Antibody Fv designs against the Tn10 TetD protein

The surface that the binder covers on the TetD protein of transposon Tn10 is made of helices and their adjoining loops, with a mix of charged and nonpolar side chains. The binder is an antibody Fv with two chains, VH and VL. All structures here are computed, so every effect on binding is a prediction rather than a measurement.

Target sequence: MNVSIKNNSDINDLARWIDDHLEMELSVDIVAKKAGYSKWYLQRLYKYVIGIPLGRYIRDSRLTNAAEELRSTTESVTTIAFKYQFDSQQTFTRAFTRRFGISPVAYRKLAKEEVRWNG

Starting Fv: VH: EVQLVQSGAEVKKPGASVKVSCKASGYNFTDYQTHWVRQAPGQGLEWIGYILLMIGLRTYRRKFQGRVTMTADTSTSTVYMELSSLRSEDTAVYYCARFLTTPDSIIGLDYWGQGTLVTVSS VL: DVQVTQSPSSLSASVGDRVTITCRSSQSLLDSKGDNLLSWYLHKPGKAPQLLIYEASNRASGVPDRFSGSGSGTDFTLTISSLQPEDFATYYCQQLLSSSYTFGQGTKVEIK

Predicted starting complex, target first:
């Protein structure tokens, strides 16, 4: 796949924009309009430039931000799930557990109990 | 190319500690769980725990809780496992391994380090 | 913790034989998506373990098609359809459903 300097720059700019908008709807339609590419070409280009598919990037980034909120806030798991555009707490819990190997509730408990043992 | 390279063999006395290193290359190791597994002489594989830097997660098998600590150095792409209060039964080959998942699949430990022999003897 | 138990503990076979190894779990390894979270590994002395099968039945990349996995829930089988000299090894199943990631005790396959 041939990728121009402009294409590469556009995709890196898009990735930063996605990182700032994870709480909003980020359908392929919306992201493609933002980037100025067709849906099909965007998905191929994104994977080539970023190294992972667009949809996976968005979901993994949302899960990572959700983990930070579980650690740093007292918001309910349900609230965090909907904040990051998951259809339900159950869908969120499944995705989180498959990605990180631990449930959101268990992660929150562990993160609160973690002690930094550094001299 | 994905590669995990471990530190060399260690000989320790009972009661001491050992720290084994696992240097990752060819991938962003902070995005993946790094597991530790050991095999004592004449025994099977024994899961120890994992570290996942992306979310600051460390999970240890209950048997090792309180004796094992997993850390990492992102500047050198290296994961460490430290085991304290060593006993003769801790003599084993210690492996690090990458845990692979995809959106559709939980795959498991797809790339392994070469192993580090730790011998605990008086 | 979820326990997994292999059978047999060891076996002897000739090149060309069909070999079957079983793994039984103390509880179902089906996740909410319907996938069986069980992997199989090959381990030879002096070498690192090698992933063979994931999610009960899928061959890992580069694994010969003589290796196959089957089963669901609590009962799983690894089959080697025609044993080769390089298949002398110890085989392990591992459950991936719980955060304890437990291995079976191993099955040693010895070539006659």
């Amino acid at each position: 796949m041939n990728v121009s300097i402009k294409n590469n720059s556009d995709i890196n700019d898009l990735a930063r924009w996605i990182d700032d908008h994870l709480e909003m709807e980020l359908s392929v339609d919306i992201v493609a309009k933002k980037a100025g590419y067709s849906k099909w070409y965007l998905q191929r280009l994104y994977k080539y430039v970023i190294g992972i598919p667009l949809g996976r990037y968005i979901r993994d980034s949302r899960l990572t931000n959700a983990a930070e909120e579980l650690r740093s806030t007292t918001e309910s798991v349900t609230t965090i799930a909907f904040k990051y555009q998951f259809d339900s707490q159950q869908t969120f819990t499944r995705a989180f557990t498959r990605r990180f190997g631990i449930s959101p509730v268990a992660y929150r408990k562990l993160a609160k109990e973690e002690v930094r043992w550094n001299g | 190319e994905v590669q995990l390279v471990q530190s060399g063999a260690e000989v320790k006395k009972p009661g001491a500690s050992v720290k084994v290193s696992c240097k990752a290359s060819g991938y962003n190791f902070t995005d993946y769980q790094t597991h530790w597994v050991r095999q004592a002489p004449g025994q099977g594989l024994e899961w120890i725990g994992y570290i996942l830097l992306m979310i600051g997660l460390r999970t240890y098998r209950r048997k090792f809780q309180g004796r094992v600590t997993m850390t990492a150095d992102t500047s050198t792409s290296t994961v460490y496992m430290e085991l304290s209060s060593l006993r003769s039964e801790d003599t084993a080959v210690y492996y690090c391994a990458r845990f692979l998942t995809t959106p559709d699949s939980i795959i498991g430990l797809d790339y392994w380090g070469q192993g580090t022999l730790v011998t605990v003897s008086s | 913790d979820v326990q997994v138990t292999q059978s047999p503990s060891s076996l002897s076979a000739s090149v060309g034989d069909r070999v079957t190894i079983t793994c039984r779990s103390s509880q179902s390894l089906l996740d909410s998506k319907g996938d069986n979270l069980l992997s199989w590994y090959l381990h030879k002395p002096g070498k690192a373990p090698q992933l063979l099968i994931y999610e009960a039945s899928n061959r890992a990349s580069g694994v010969p098609d003589r290796f196959s996995g089957s089963g669901s829930g609590t009962d799983f089988t690894l089959t080697i359809s025609s044993l080769q000299p390089e298949d002398f090894a110890t085989y392990y199943c591992q459950q991936l459903l719980s955060s304890s990631y437990t291995f079976g005790q191993g099955t040693k396959v010895e070539i006659k």

Numbering is sequential along each chain, and binder residues are marked VH or VL. Each design makes one change to the parent sequence, meaning the best one so far.

What happens with L to I at position 57 of VH, in CDR-H2? The starting Fv has no reliable placement on the target, so the leucine's contacts are unknown.

Result: Predicted affinity is lower. The placement remains uncertain, and contacts cannot explain the difference.

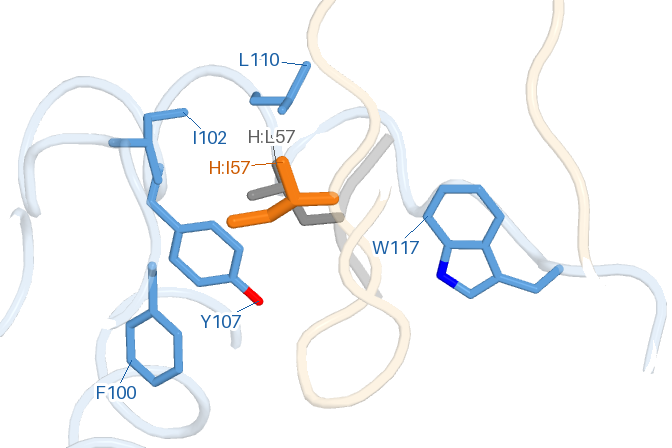
L to I at VH position 57, with the old side chain gray, the new one orange, and target F100, I102, Y107, L110 and W117 blue. Each close-up shows one of several predicted models, with close polar atoms joined by dashes; the discussion ignores those that don't recur across predictions.

How does L to W at position 52 of VH fare? This CDR-H2 leucine likewise has no assignable contacts.

Result: The calculation disfavors it. The Fv still lacks a dependable pose, leaving the cause open.

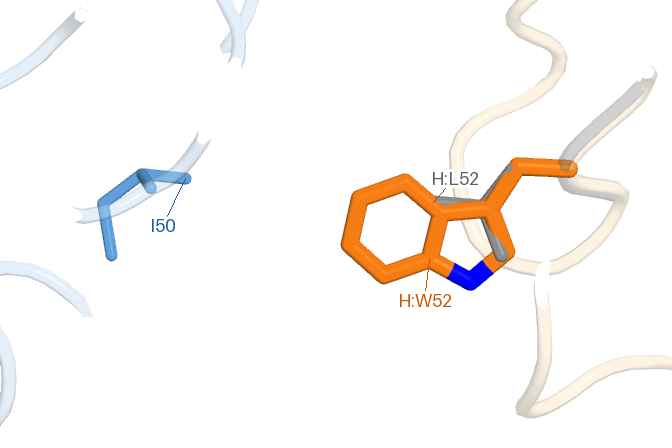
L to W at VH position 52 near target I50, with the old binder overlaid on the new pose.

What if the same leucine changes from L to I at position 52 of VH?

Result: Predicted affinity rises, and this design becomes the parent sequence. The Fv now has a credible pose, with VH I52 resting against target F100. Isoleucine branches closer to the backbone than leucine and is smaller than tryptophan, so its shape may fit best beside that ring.

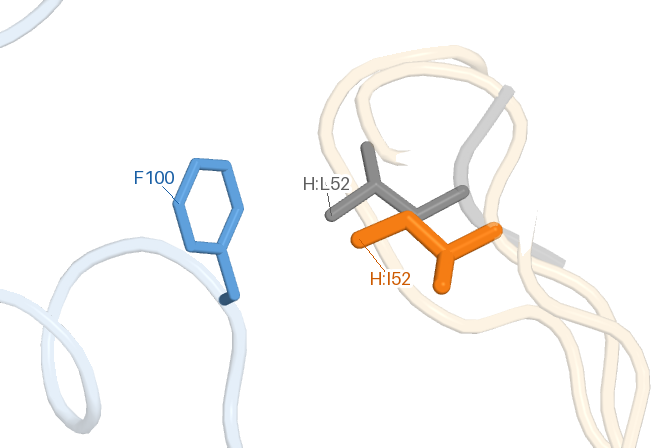
L to I at VH position 52, with target F100.

In CDR-H3, VH D104 only grazes target R98. What follows from D to P at position 104?

Result: This change is expected to reduce affinity. Proline makes marginal contact with target R94. Removing a negative charge near two arginines may be costly, as may restricting the loop's backbone.

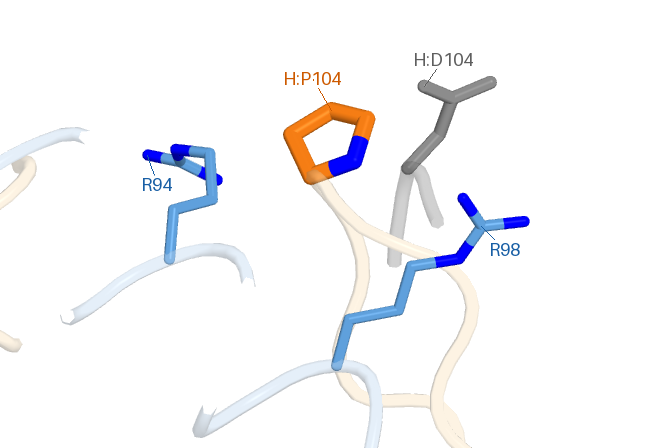
D to P at VH position 104, with target R94 and R98.

VH F99, also in CDR-H3, lightly brushes target G101. How does F to H at position 99 compare?

Result: The design is less likely to bind, by the model. Histidine has no lasting target contact, and the interface rearranges. Some contacts form, including a hydrogen bond from VH Y50 to the backbone of target F100, but losses include the salt bridge between VH D31 and target R99. The phenylalanine probably helps position the surrounding loops.

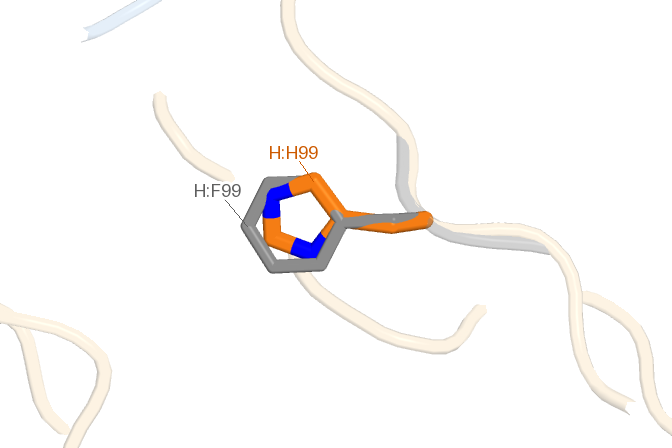
F to H at VH position 99, with the old binder overlaid on the new pose.

VH M54, in CDR-H2, lies against target F100. What does M to V at position 54 do?

Result: Predicted affinity is about the same, and the parent sequence stays. Valine also meets target F100, suggesting that a smaller nonpolar group suffices.

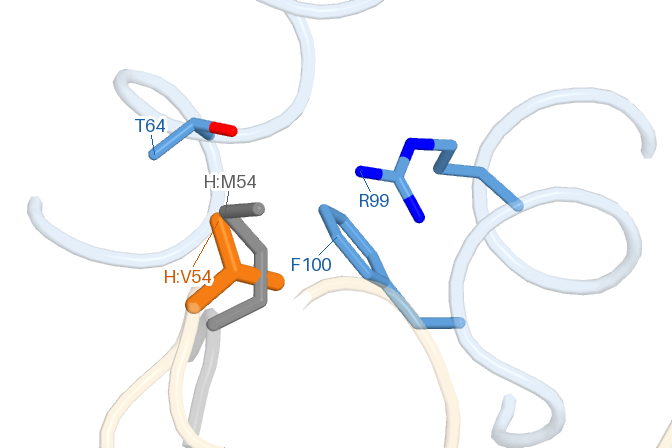
M to V at VH position 54, with target T64, R99 and F100.

VH P103, in CDR-H3, forms a backbone hydrogen bond to target R98. What comes of P to Q at position 103?

Result: The calculation shows no clear preference, so proline remains. Glutamine only skims target R59, R94 and R98, and the hydrogen bond disappears, which suggests that this bond is dispensable.

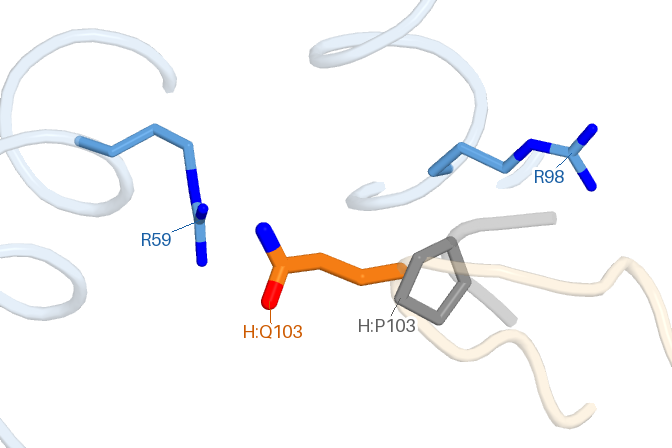
P to Q at VH position 103, with target R59 and R98.

How does M to Q at position 54 of VH fare, replacing the methionine that contacts target F100?

Result: Predicted affinity falls. Glutamine still meets target F100, while VH Q65 loses contact with target W117. Since methionine and valine perform alike, the likely problem is a polar amide against a nonpolar ring.

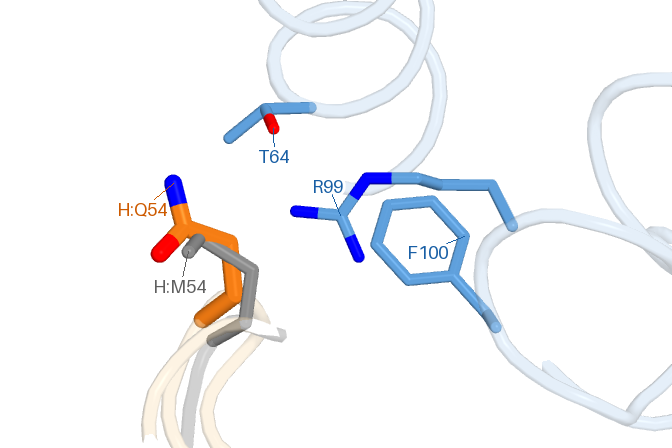
M to Q at VH position 54, with target T64, R99 and F100.

VH Y50, in CDR-H2, has only faint contact with target I102 and L110. What is the effect of Y to N at position 50?

Result: It is disfavored by the calculation. Asparagine makes no consistent target contact. VH D31 and VH M54 gain contacts with target R99, but VH R58 loses its backbone hydrogen bond to target E114. The tyrosine's bulk may brace CDR-H2.

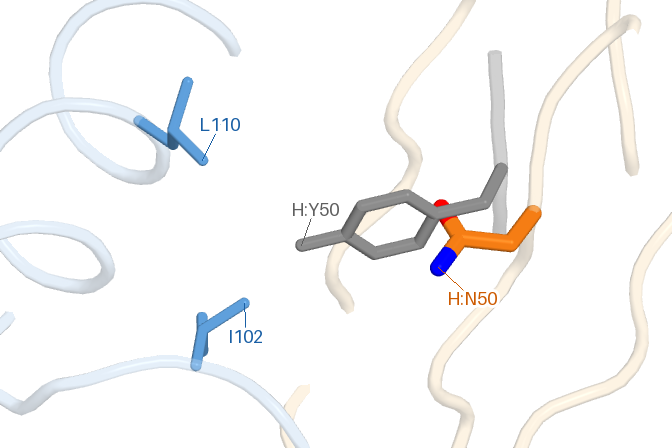
Y to N at VH position 50, with target I102 and L110.

What about P to G at position 103 of VH, where the proline's backbone bonds to target R98?

Result: Predicted affinity is lower. Glycine scarcely reaches target R98, though VH D31 gains a backbone hydrogen bond to target R99. Glutamine also gives up the proline's bond, without penalty, so glycine's extra flexibility is the likelier cause.

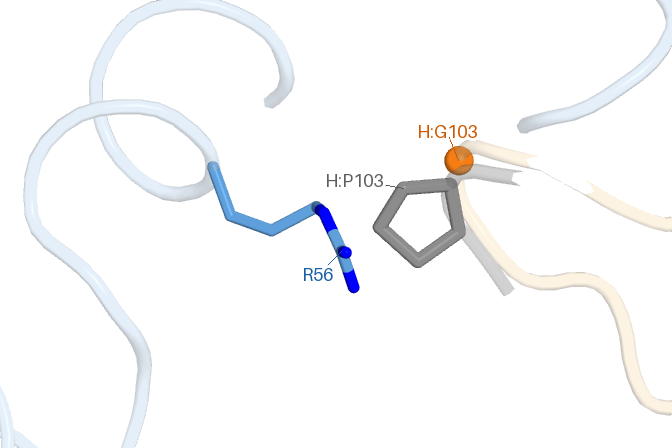
P to G at VH position 103 near target R56, with the old binder overlaid on the new pose.

VH G56, in CDR-H2, just brushes target E114. How does G to R at position 56 compare?

Result: The change is expected to enhance affinity and joins the parent sequence. Arginine forms a salt bridge with target E68, lies along target R71 and hydrogen-bonds to it through the backbone. These gains apparently outweigh the nearby positive charge of target R71 and the lost contact between VH Q65 and target W117.

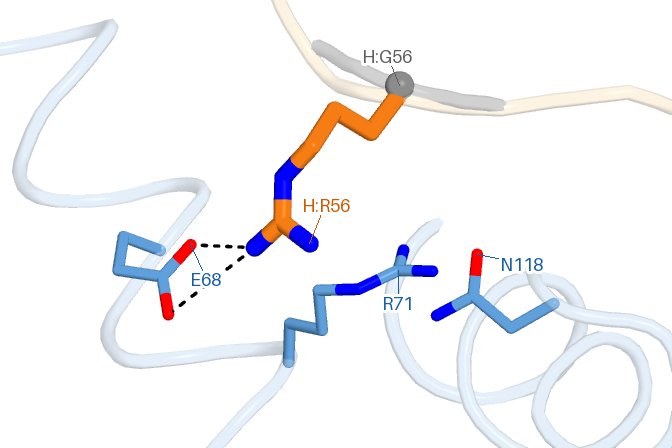
G to R at VH position 56, with target E68, R71 and N118.

VH D31, in CDR-H1, rests against target R99 and forms a salt bridge with it. What does D to Y at position 31 do?

Result: Predicted affinity falls. Tyrosine still contacts target R99, with a backbone hydrogen bond in place of the salt bridge. VL E55 gains a salt bridge to target R98 and VH L57 trades target L110 for I102, while VH Q33 and VH M54 lose contacts with target G101 and F100, respectively. The original charge pair may hold the Fv in register.

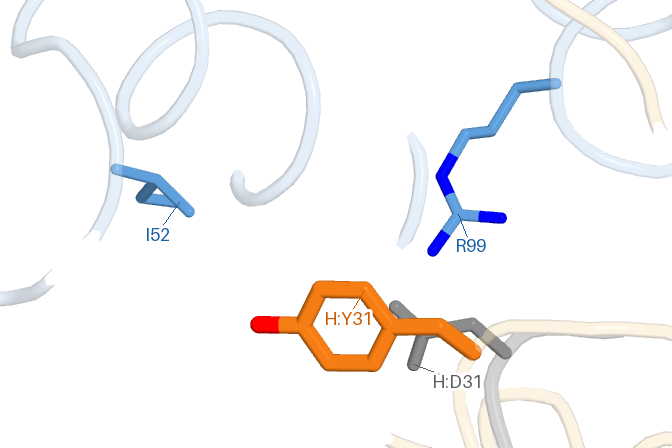
D to Y at VH position 31, with target I52 and R99.

VH R58, in CDR-H2, touches target W117 and holds target E114 by a salt bridge and a backbone hydrogen bond. What follows from R to K at position 58?

Result: The design is about as likely to bind, by the model, and arginine stays. Lysine keeps the backbone bond and lies against target E114. The salt bridge and tryptophan contact vanish, as does the packing of VH D31 against target R99, so the backbone bond may matter more than these.

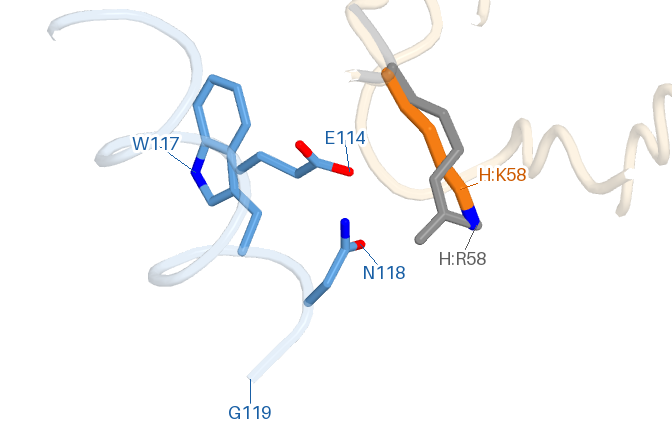
R to K at VH position 58, with target E114, W117, N118 and G119.

VH L57 now nestles among target Y107, L110 and A111. How does L to I at position 57 fare in this parent sequence?

Result: Predicted affinity is far lower, and the Fv can no longer be placed reliably. Branching next to the backbone may fit poorly against this helix, which agrees with the same change being disfavored in the starting Fv.

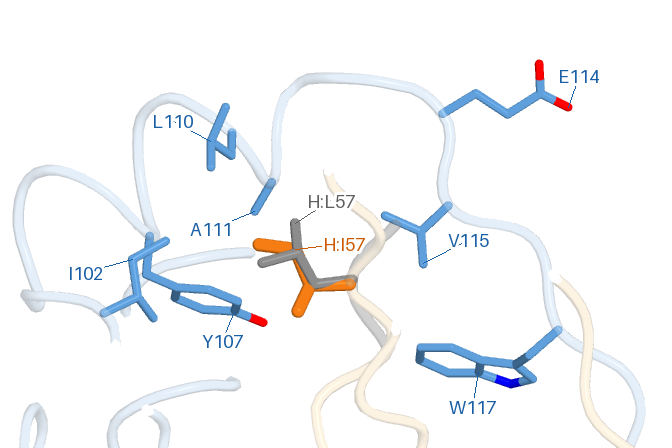
L to I at VH position 57, with target residues including Y107, L110 and A111.

VL K33, in CDR-L1, touches target R94 and sits near the positive charges of target R94 and R98. What happens with K to S at position 33?

Result: The calculation favors this change, and it is kept. Serine stays against target R94 and hydrogen-bonds to it. That arginine also gains a salt bridge with VL D35 and a backbone hydrogen bond from VH D104, although VH D31 loses its packing against target R99. Relieving charge repulsion probably lets these loops settle closer.

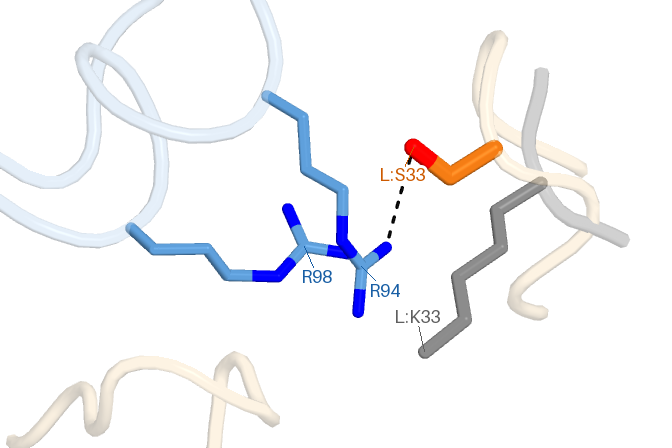
K to S at VL position 33, with target R94 and R98.

The best design overall combines L to I at position 52 and G to R at position 56 of VH with K to S at position 33 of VL. Its predicted affinity is far higher than that of the starting Fv, and its interface is modeled with confidence.

Final Fv: VH: EVQLVQSGAEVKKPGASVKVSCKASGYNFTDYQTHWVRQAPGQGLEWIGYIILMIRLRTYRRKFQGRVTMTADTSTSTVYMELSSLRSEDTAVYYCARFLTTPDSIIGLDYWGQGTLVTVSS VL: DVQVTQSPSSLSASVGDRVTITCRSSQSLLDSSGDNLLSWYLHKPGKAPQLLIYEASNRASGVPDRFSGSGSGTDFTLTISSLQPEDFATYYCQQLLSSSYTFGQGTKVEIK

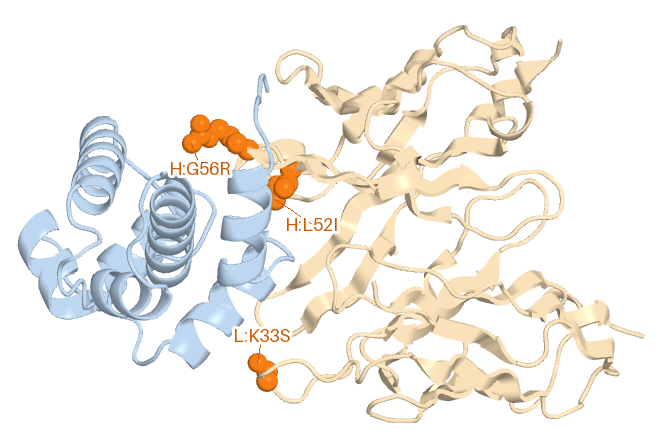
The final complex, with the target pale blue, the binder pale orange, and side chains that differ from the start as orange spheres.

Against this target, the predictions favor a CDR-H2 with nonpolar side chains of the proper shape: isoleucine at VH 52 and methionine or valine at VH 54 against target F100, and leucine at VH 57 against target Y107 and L110. In the final model, VH I55 also meets target F100 and Y107, while VH I51 and VH L53 cover target W117.

Around this core, they favor complementary charge: VH R56 for target E68, VH D31 for target R99, and arginine or lysine at VH 58 beside target E114. Target R94 and R98 suit acidic or small polar neighbors, such as VL D31, VL S33, VL D35 and VH D104.

The predictions disfavor lysine at VL 33, a polar amide at VH 54, tryptophan at VH 52, glycine at VH 103 and proline at VH 104. They also favor keeping VH Y50 and VH F99, despite their scant target contact. Leucine and isoleucine are not interchangeable in these models, since VH 52 prefers isoleucine and VH 57 strongly prefers leucine.